The target is a DUF35 domain-containing protein from Chloroflexota.

Target sequence: MAEYDKQLPLITASNRPFWAAAKRHELVVYKCLNCGSAYLQDSDCTTCGGPRMAWVRASGRGRVFTFCVFHQAFHPAWKGDIPYNVAYVKLDEGPLLVSNIVGCERGDISIGMPVEVVFEDITAEVTLPKFRPVK

Starting nanobody, numbered sequentially along the chain: QVQLQESGGGLVQPGGSLRLSCAASGFTSRDFMDSWVRQAPGEGREWVSSIFSESGSTYYADSVKGRFTIARDNVKNTLYLLMDSLKSDDTAVYYCARVDGFYFLSPSWGQGTQVTVSS

This is the structural model for those sequences.
């Protein structure tokens, strides 16, 4: 039985389909069917204003938009993970997603680095999309 | 949902000082990380500094350590970046960002404020 003591994501009615898909190890975005703008929650399109939106499967790929590496724990739950990163990942579909880069040394993370999603099952209700370098 | 608005940018001589502000309104959880991120023309986005709401811990990029100070006013729900000893390579658009915890889907961003350090 795994103990998870880090902060969990806030799941709301507007983002529930995203988290339900993540639990199935799928990444989805809420895409405007008129102009193609994509979001990570239920909304009207802010680009064209059109109401025709759908959750669609995303590629699972993106690039590191920015990141930082912490050498001190900001919260006791992270003490075992130092040094750890926080990365803003820009999905190929457009939205930014805040997560962690895994599967590489911390010195190998760079702005613009291509990444792909991997899923970490943490509770019965929550699976986190994390990202690893492509290749 | 939080809304962020930066202010306090401007033109300053090298060696000068500026204080940036980022006013937050709307709902957020108790645990969040506020950050300053900057982008110079033709360059990638550079993380500058972060502060964590629960611990109050502050973190700085090496390029600004000792010169910049991040702080929050919890009563006004306002984030600050106090910039001292400014150099020409600090010229950039400065954005504030808030992440409720580390695993929210999208960070909230401000629209940015321009800082120009010129001789």
């Amino acid at each position: 039985m795994a103990e998870y003591d880090k902060q969990l994501p806030l799941i709301t009615a507007s983002n529930r389909p995203f988290w339900a898909a993540a639990k199935r190890h799928e990444l989805v975005v809420y895409k405007c069917l008129n102009c193609g703008s994509a979001y990570l929650q239920d909304s009207d399109c802010t680009t064209c204003g059109g109401p025709r939106m759908a959750w669609v499967r995303a590629s699972g790929r993106g690039r590191v938009f920015t990141f930082c590496v912490f050498h001190q724990a900001f919260h006791p739950a992270w003490k075992g993970d130092i040094p750890y990163n926080v990365a803003y990942v820009k999905l190929d579909e457009g939205p930014l997603l805040v997560s962690n880069i895994v599967g590489c040394e911390r010195g190998d993370i760079s702005i613009g680095m291509p990444v792909e999603v991997v899923f970490e099952d943490i509770t019965a209700e929550v699976t986190l999309p994390k990202f690893r370098p492509v290749k | 949902q939080v809304q962020l608005q930066e202010s306090g940018g401007g033109l300053v001589q090298p060696g000068g000082s500026l204080r940036l502000s980022c006013a937050a309104s709307g709902f957020t959880s108790r645990d969040f990380m506020d950050s300053w991120v900057r982008q110079a023309p033709g360059e990638g986005r550079e993380w500058v500094s972060s502060i964590f709401s629960e611990s109050g811990s502050t973190y700085y990029a090496d390029s600004v350590k000792g010169r910049f100070t991040i702080a929050r006013d919890n009563v006004k729900n306002t984030l600050y970046l106090l910039m001292d000893s400014l150099k020409s390579d600090d010229t950039a658009v400065y954005y504030c960002a808030r992440v409720d915890g580390f695993y929210f889907l999208s960070p909230s961003w401000g629209q940015g404020t321009q800082v120009t350090v010129s001789s």

All structures and binding outcomes here are computed rather than measured.

## Variant 1: A97->Q and F102->I

The nanobody's framework residue A97 grazes target Y88, while F102 in CDR3 sits among target F74, W78, Y84 and V86. The variant is predicted to bind worse than the starting design, which remains the reference. It cannot be placed reliably on the target, so the cause is unclear.

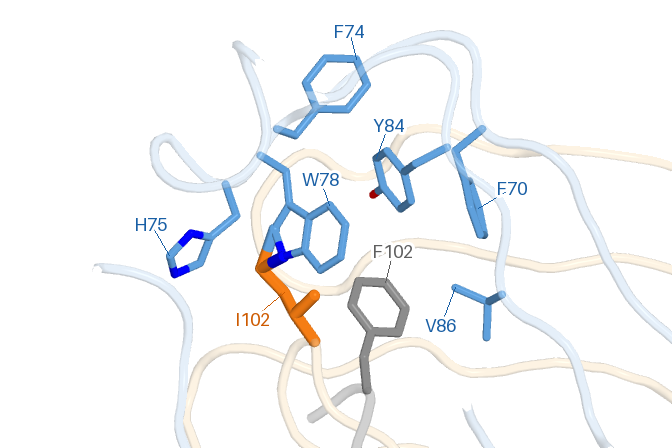
F102->I, with the old side chain gray, the new one orange, and target residues including F74, W78, Y84 and V86 blue. Throughout, dashed lines are the polar contacts of just the one model drawn; the description keeps to bonds found in a majority of the models.

## Variant 2: M33->V and E54->L

M33 in CDR1 rests on target F70, and E54 in CDR2 has no consistent partner. Together the substitutions are expected to reduce affinity and are dropped. Again, the modelled complex is too uncertain to interpret.

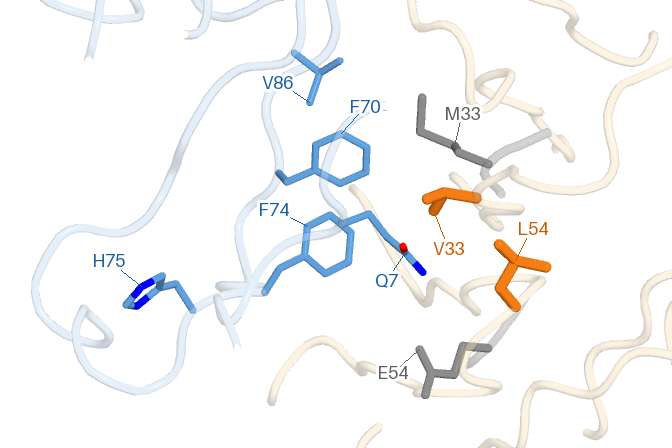
M33->V and E54->L, with target F70, F74 and H75.

## Variant 3: S106->E

S106 in CDR3 hydrogen-bonds to the backbone of target L96. Predicted binding is essentially unchanged, so serine stays. Glutamate lies against target L40 instead, and binder M33 leaves target F70, apparently an even trade.

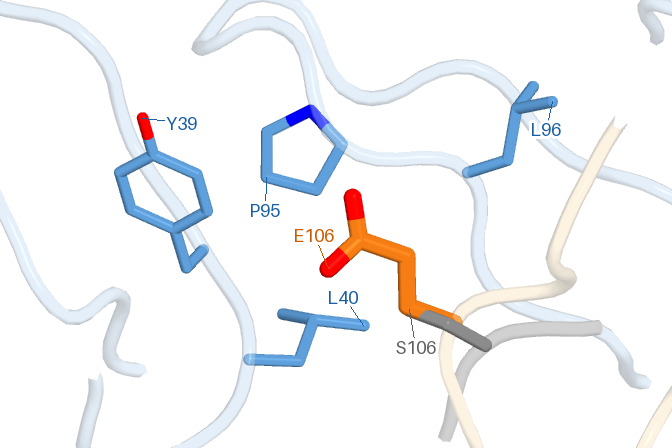
S106->E, with target L40 and L96.

## Variant 4: L105->V

L105 in CDR3 contacts target N15, F18, W19 and L40. The variant is predicted to bind better and becomes the reference. Valine gives up that packing, but it and binder F104 both gain main-chain hydrogen bonds with target V98. A shorter side chain probably lets the loop settle against this target strand.

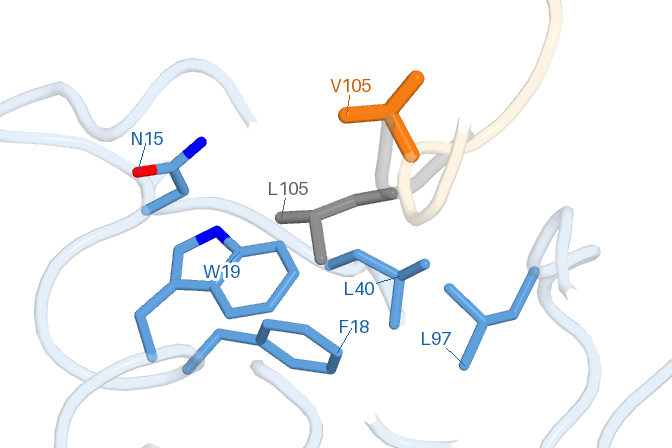
L105->V, with target N15, F18, W19 and L40.

## Variant 5: Y103->L and S106->E

In CDR3, Y103 now touches target W78 and V86, and S106 still bonds to target L96. The pair is predicted to boost binding greatly, and both are kept.

L103 retains those partners and adds target V98 and S99, while E106 packs against target L40 and hydrogen-bonds to its backbone. Leucine may fit this largely hydrophobic patch better. However, S106->E was only tested alone before position 105 changed, so the credit cannot be divided.

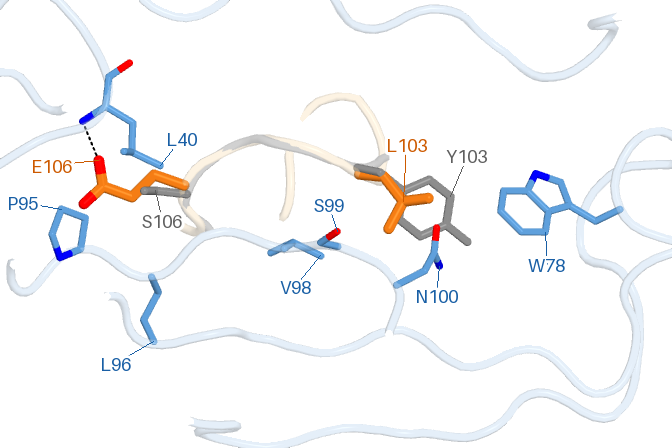
Y103->L and S106->E, with target L40, W78, V98 and S99.

## Variant 6: V105->G

Binder V105 pairs with target V98 through its backbone. Glycine is computed to be unfavorable, and valine stays. The hydrogen bond survives, but binder F102 loses target W78 and V86, and binder L103 loses target V98. Added flexibility may unseat these hydrophobic neighbours.

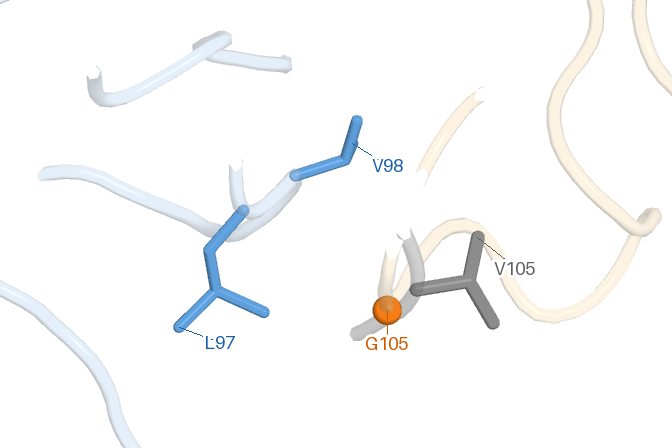
V105->G, with target L97 and V98.

## Variant 7: F104->M

F104 in CDR3 nestles among target W19, S99, L128, P129 and K130, with a backbone bond to V98. Methionine is predicted to diminish binding sharply and is rejected. No dependable model of the complex emerges to explain why.

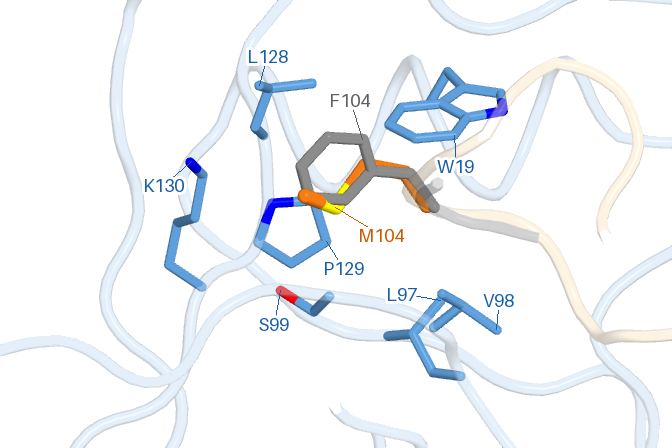
F104->M, with target W19, S99, L128, P129 and K130.

## Variant 8: S57->T

S57 in CDR2 just brushes target F74. Predicted affinity holds level, and the reference stands. Threonine reaches target Q72 and F74, but binder Y59 loses F74, so one contact may simply replace another.

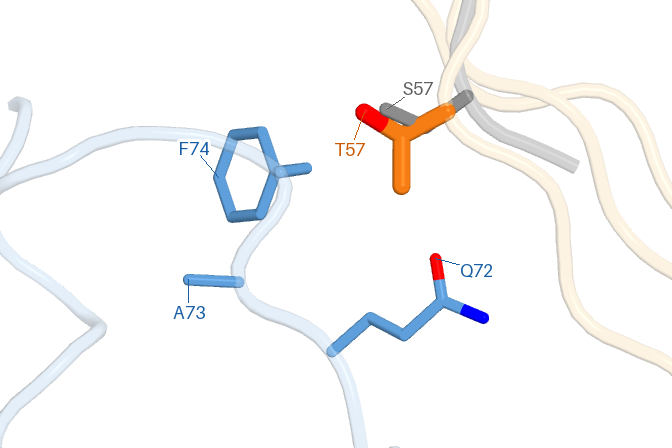
S57->T, with target Q72, A73 and F74.

## Variant 9: V105->L

Binder V105, backbone-bonded to target V98, reverts to the original leucine. The variant is predicted to bind far more weakly and is discarded. Leucine keeps the bond and touches target L10, while binder L103 loses target S99. These modest shifts hardly explain so large a drop, though crowding beside the strand would agree with variant 4.

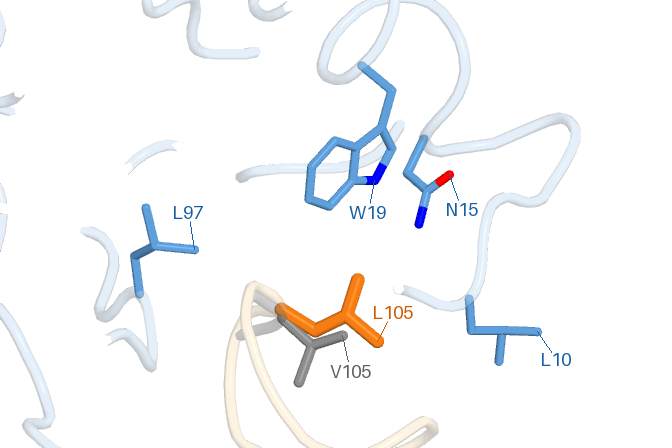
V105->L, with target L10, N15, W19 and L97.

## Variant 10: F104->Y and V105->G

Binder F104 lies against target W19, S99 and L128 through K130, and both it and V105 bond to target V98. The pair is predicted to bind worse and is not kept. Tyrosine hydrogen-bonds to target N100 but loses W19, P129 and the V98 bond, while glycine keeps its own. Since V105->G was unfavorable alone, tyrosine need not be at fault.

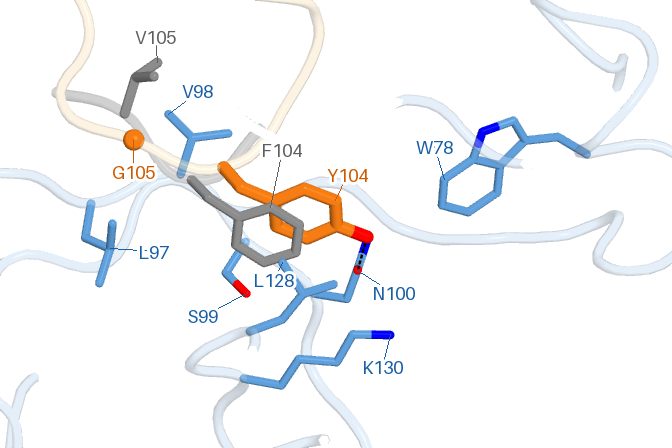
F104->Y and V105->G, with target V98, S99, N100, L128 and K130.

## Variant 11: F102->G and V105->G

Binder F102 contacts target F74, W78 and V86, and binder V105 pairs with target V98. Removing both side chains is expected to enhance affinity, and this becomes the reference.

G102 only skims target Q7 and L8, G105 retains the backbone bond, and binder D100 gains a hydrogen bond to target Q7. Comparison with variant 6 shows that F102->G helps when position 105 is glycine, perhaps because the loop can rearrange without a ring to accommodate.

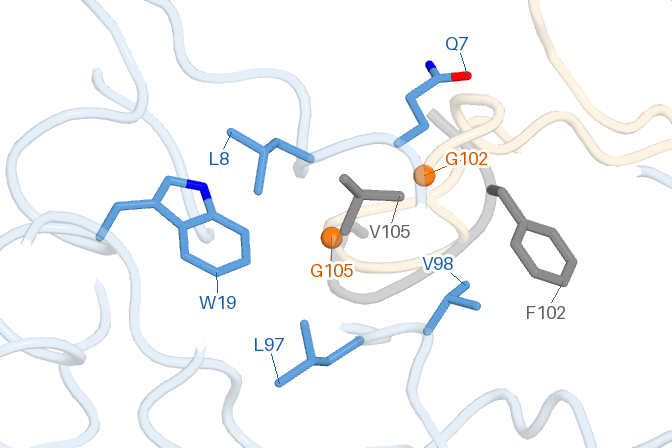
F102->G and V105->G, with the old binder overlaid on the new pose beside target Q7, L8 and V98.

## Variant 12: S57->N and G105->A

Binder S57 now leans on target F74, and binder G105 bonds to target V98. Computed binding barely moves, so neither substitution is adopted. N57 hydrogen-bonds to the backbone of target F74, and alanine preserves the V98 bond, suggesting room for a methyl group.

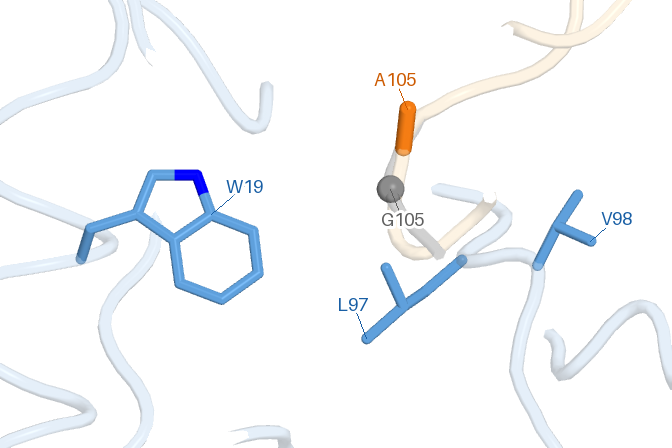
G105->A, with target W19, L97 and V98.

## Variant 13: F104->N and E106->I

In CDR3, F104 now touches target P9, S99, N100, L128 and K130, and E106 rests on target L40. The variant is predicted to bind about equally well, leaving the reference unchanged.

N104 hydrogen-bonds to target S99 and the P129 backbone, while I106 meets target N15, F18 and L40. Polar bonds, which methionine makes poorly, may replace the ring's packing, or the two substitutions may offset each other.

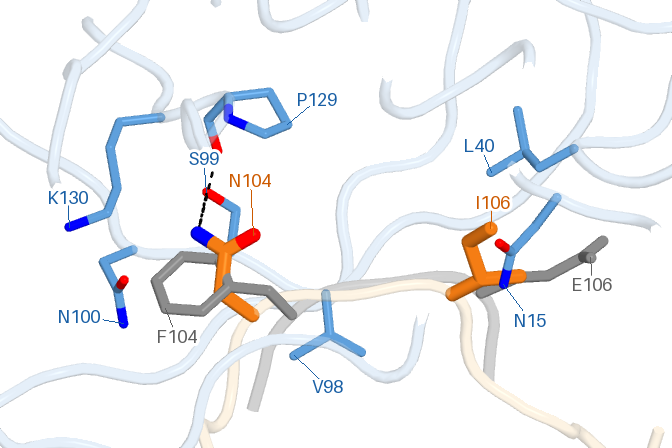
F104->N and E106->I, with target N15, L40, S99 and P129.

## Variant 14: E106->F

Binder E106 sits against target L40. Phenylalanine is computed to be strongly unfavorable, so glutamate stays. The ring reaches target N15, F18, W19, L40 and L97, much the same patch the original L105 occupied. Meanwhile binder D100 and F104 lose target L10 and P9, respectively, so bulk here may displace the loop.

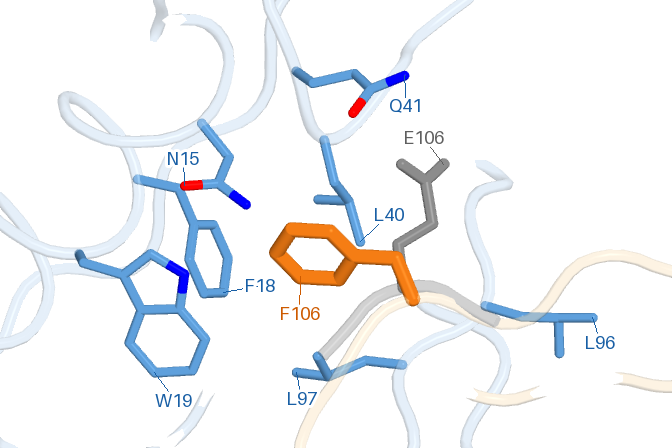
E106->F, with target N15, F18, W19, L40 and L97.

## Variant 15: F52->V and D100->F

F52 in CDR2 packs against target F70 and F74, while D100 in CDR3 bonds to target Q7 and touches L10. The pair is expected to reduce affinity severely and is dropped. V52 keeps only target F74, and F100 only target L10. Lost aromatic packing, the lost hydrogen bond, or both could be responsible.

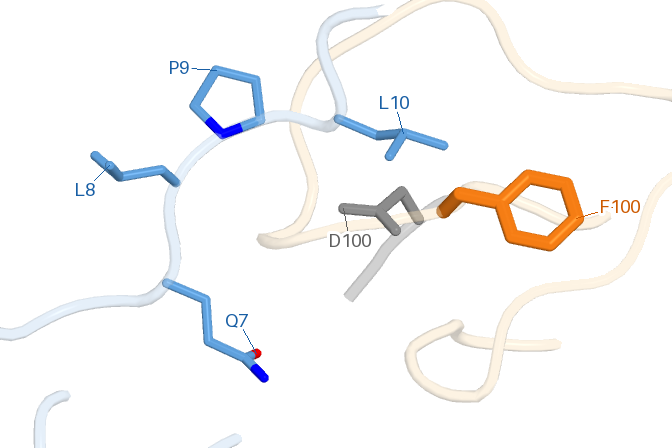
D100->F, with target Q7, L8, P9 and L10.

## What the predictions favor

The best design is variant 11, which carries F102->G, Y103->L, L105->G and S106->E relative to the start. It is predicted to bind far more tightly than the starting nanobody, with a confidently modelled interface.

Final sequence: QVQLQESGGGLVQPGGSLRLSCAASGFTSRDFMDSWVRQAPGEGREWVSSIFSESGSTYYADSVKGRFTIARDNVKNTLYLLMDSLKSDDTAVYYCARVDGGLFGEPSWGQGTQVTVSS

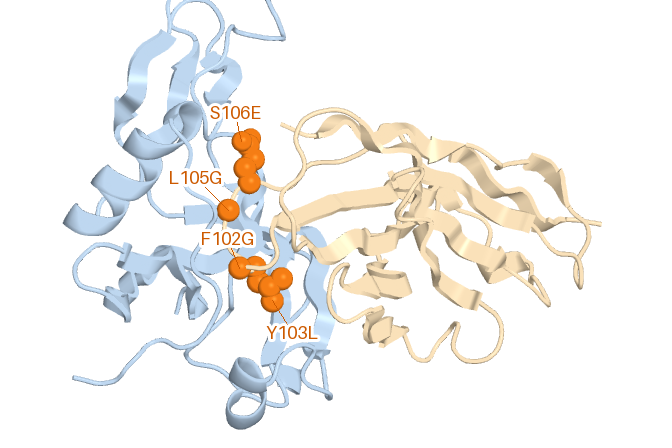
The final complex, with the target pale blue, the binder pale orange and the substituted side chains as orange spheres.

The predictions favor a CDR3 whose backbone pairs with the target strand at V98. Binder position 105 should be small: valine is preferred alongside F102, while glycine or alanine suits G102. The best design places L103 on target F74 and W78, F104 against target S99, L128 and K130, and E106 on target L40. Asparagine at binder 104 is tolerated together with isoleucine at 106, and position 57 accepts small polar residues.

Around this loop, the binder's M33, W47, F52 and Y59 cover the aromatic patch at target F70 and F74. Binder P107 and W109 lie on target Y88 and L96, and R45 on target F65, though these three were never varied.

The predictions argue against leucine at binder 105, phenylalanine at 106 and methionine at 104. They also favor keeping an aromatic residue at 52 and a hydrogen-bonding one at 100, although those were only changed together. Above all, this target appears to reward a closely seated CDR3 backbone more than bulky side chains pushed toward its F18 and W19.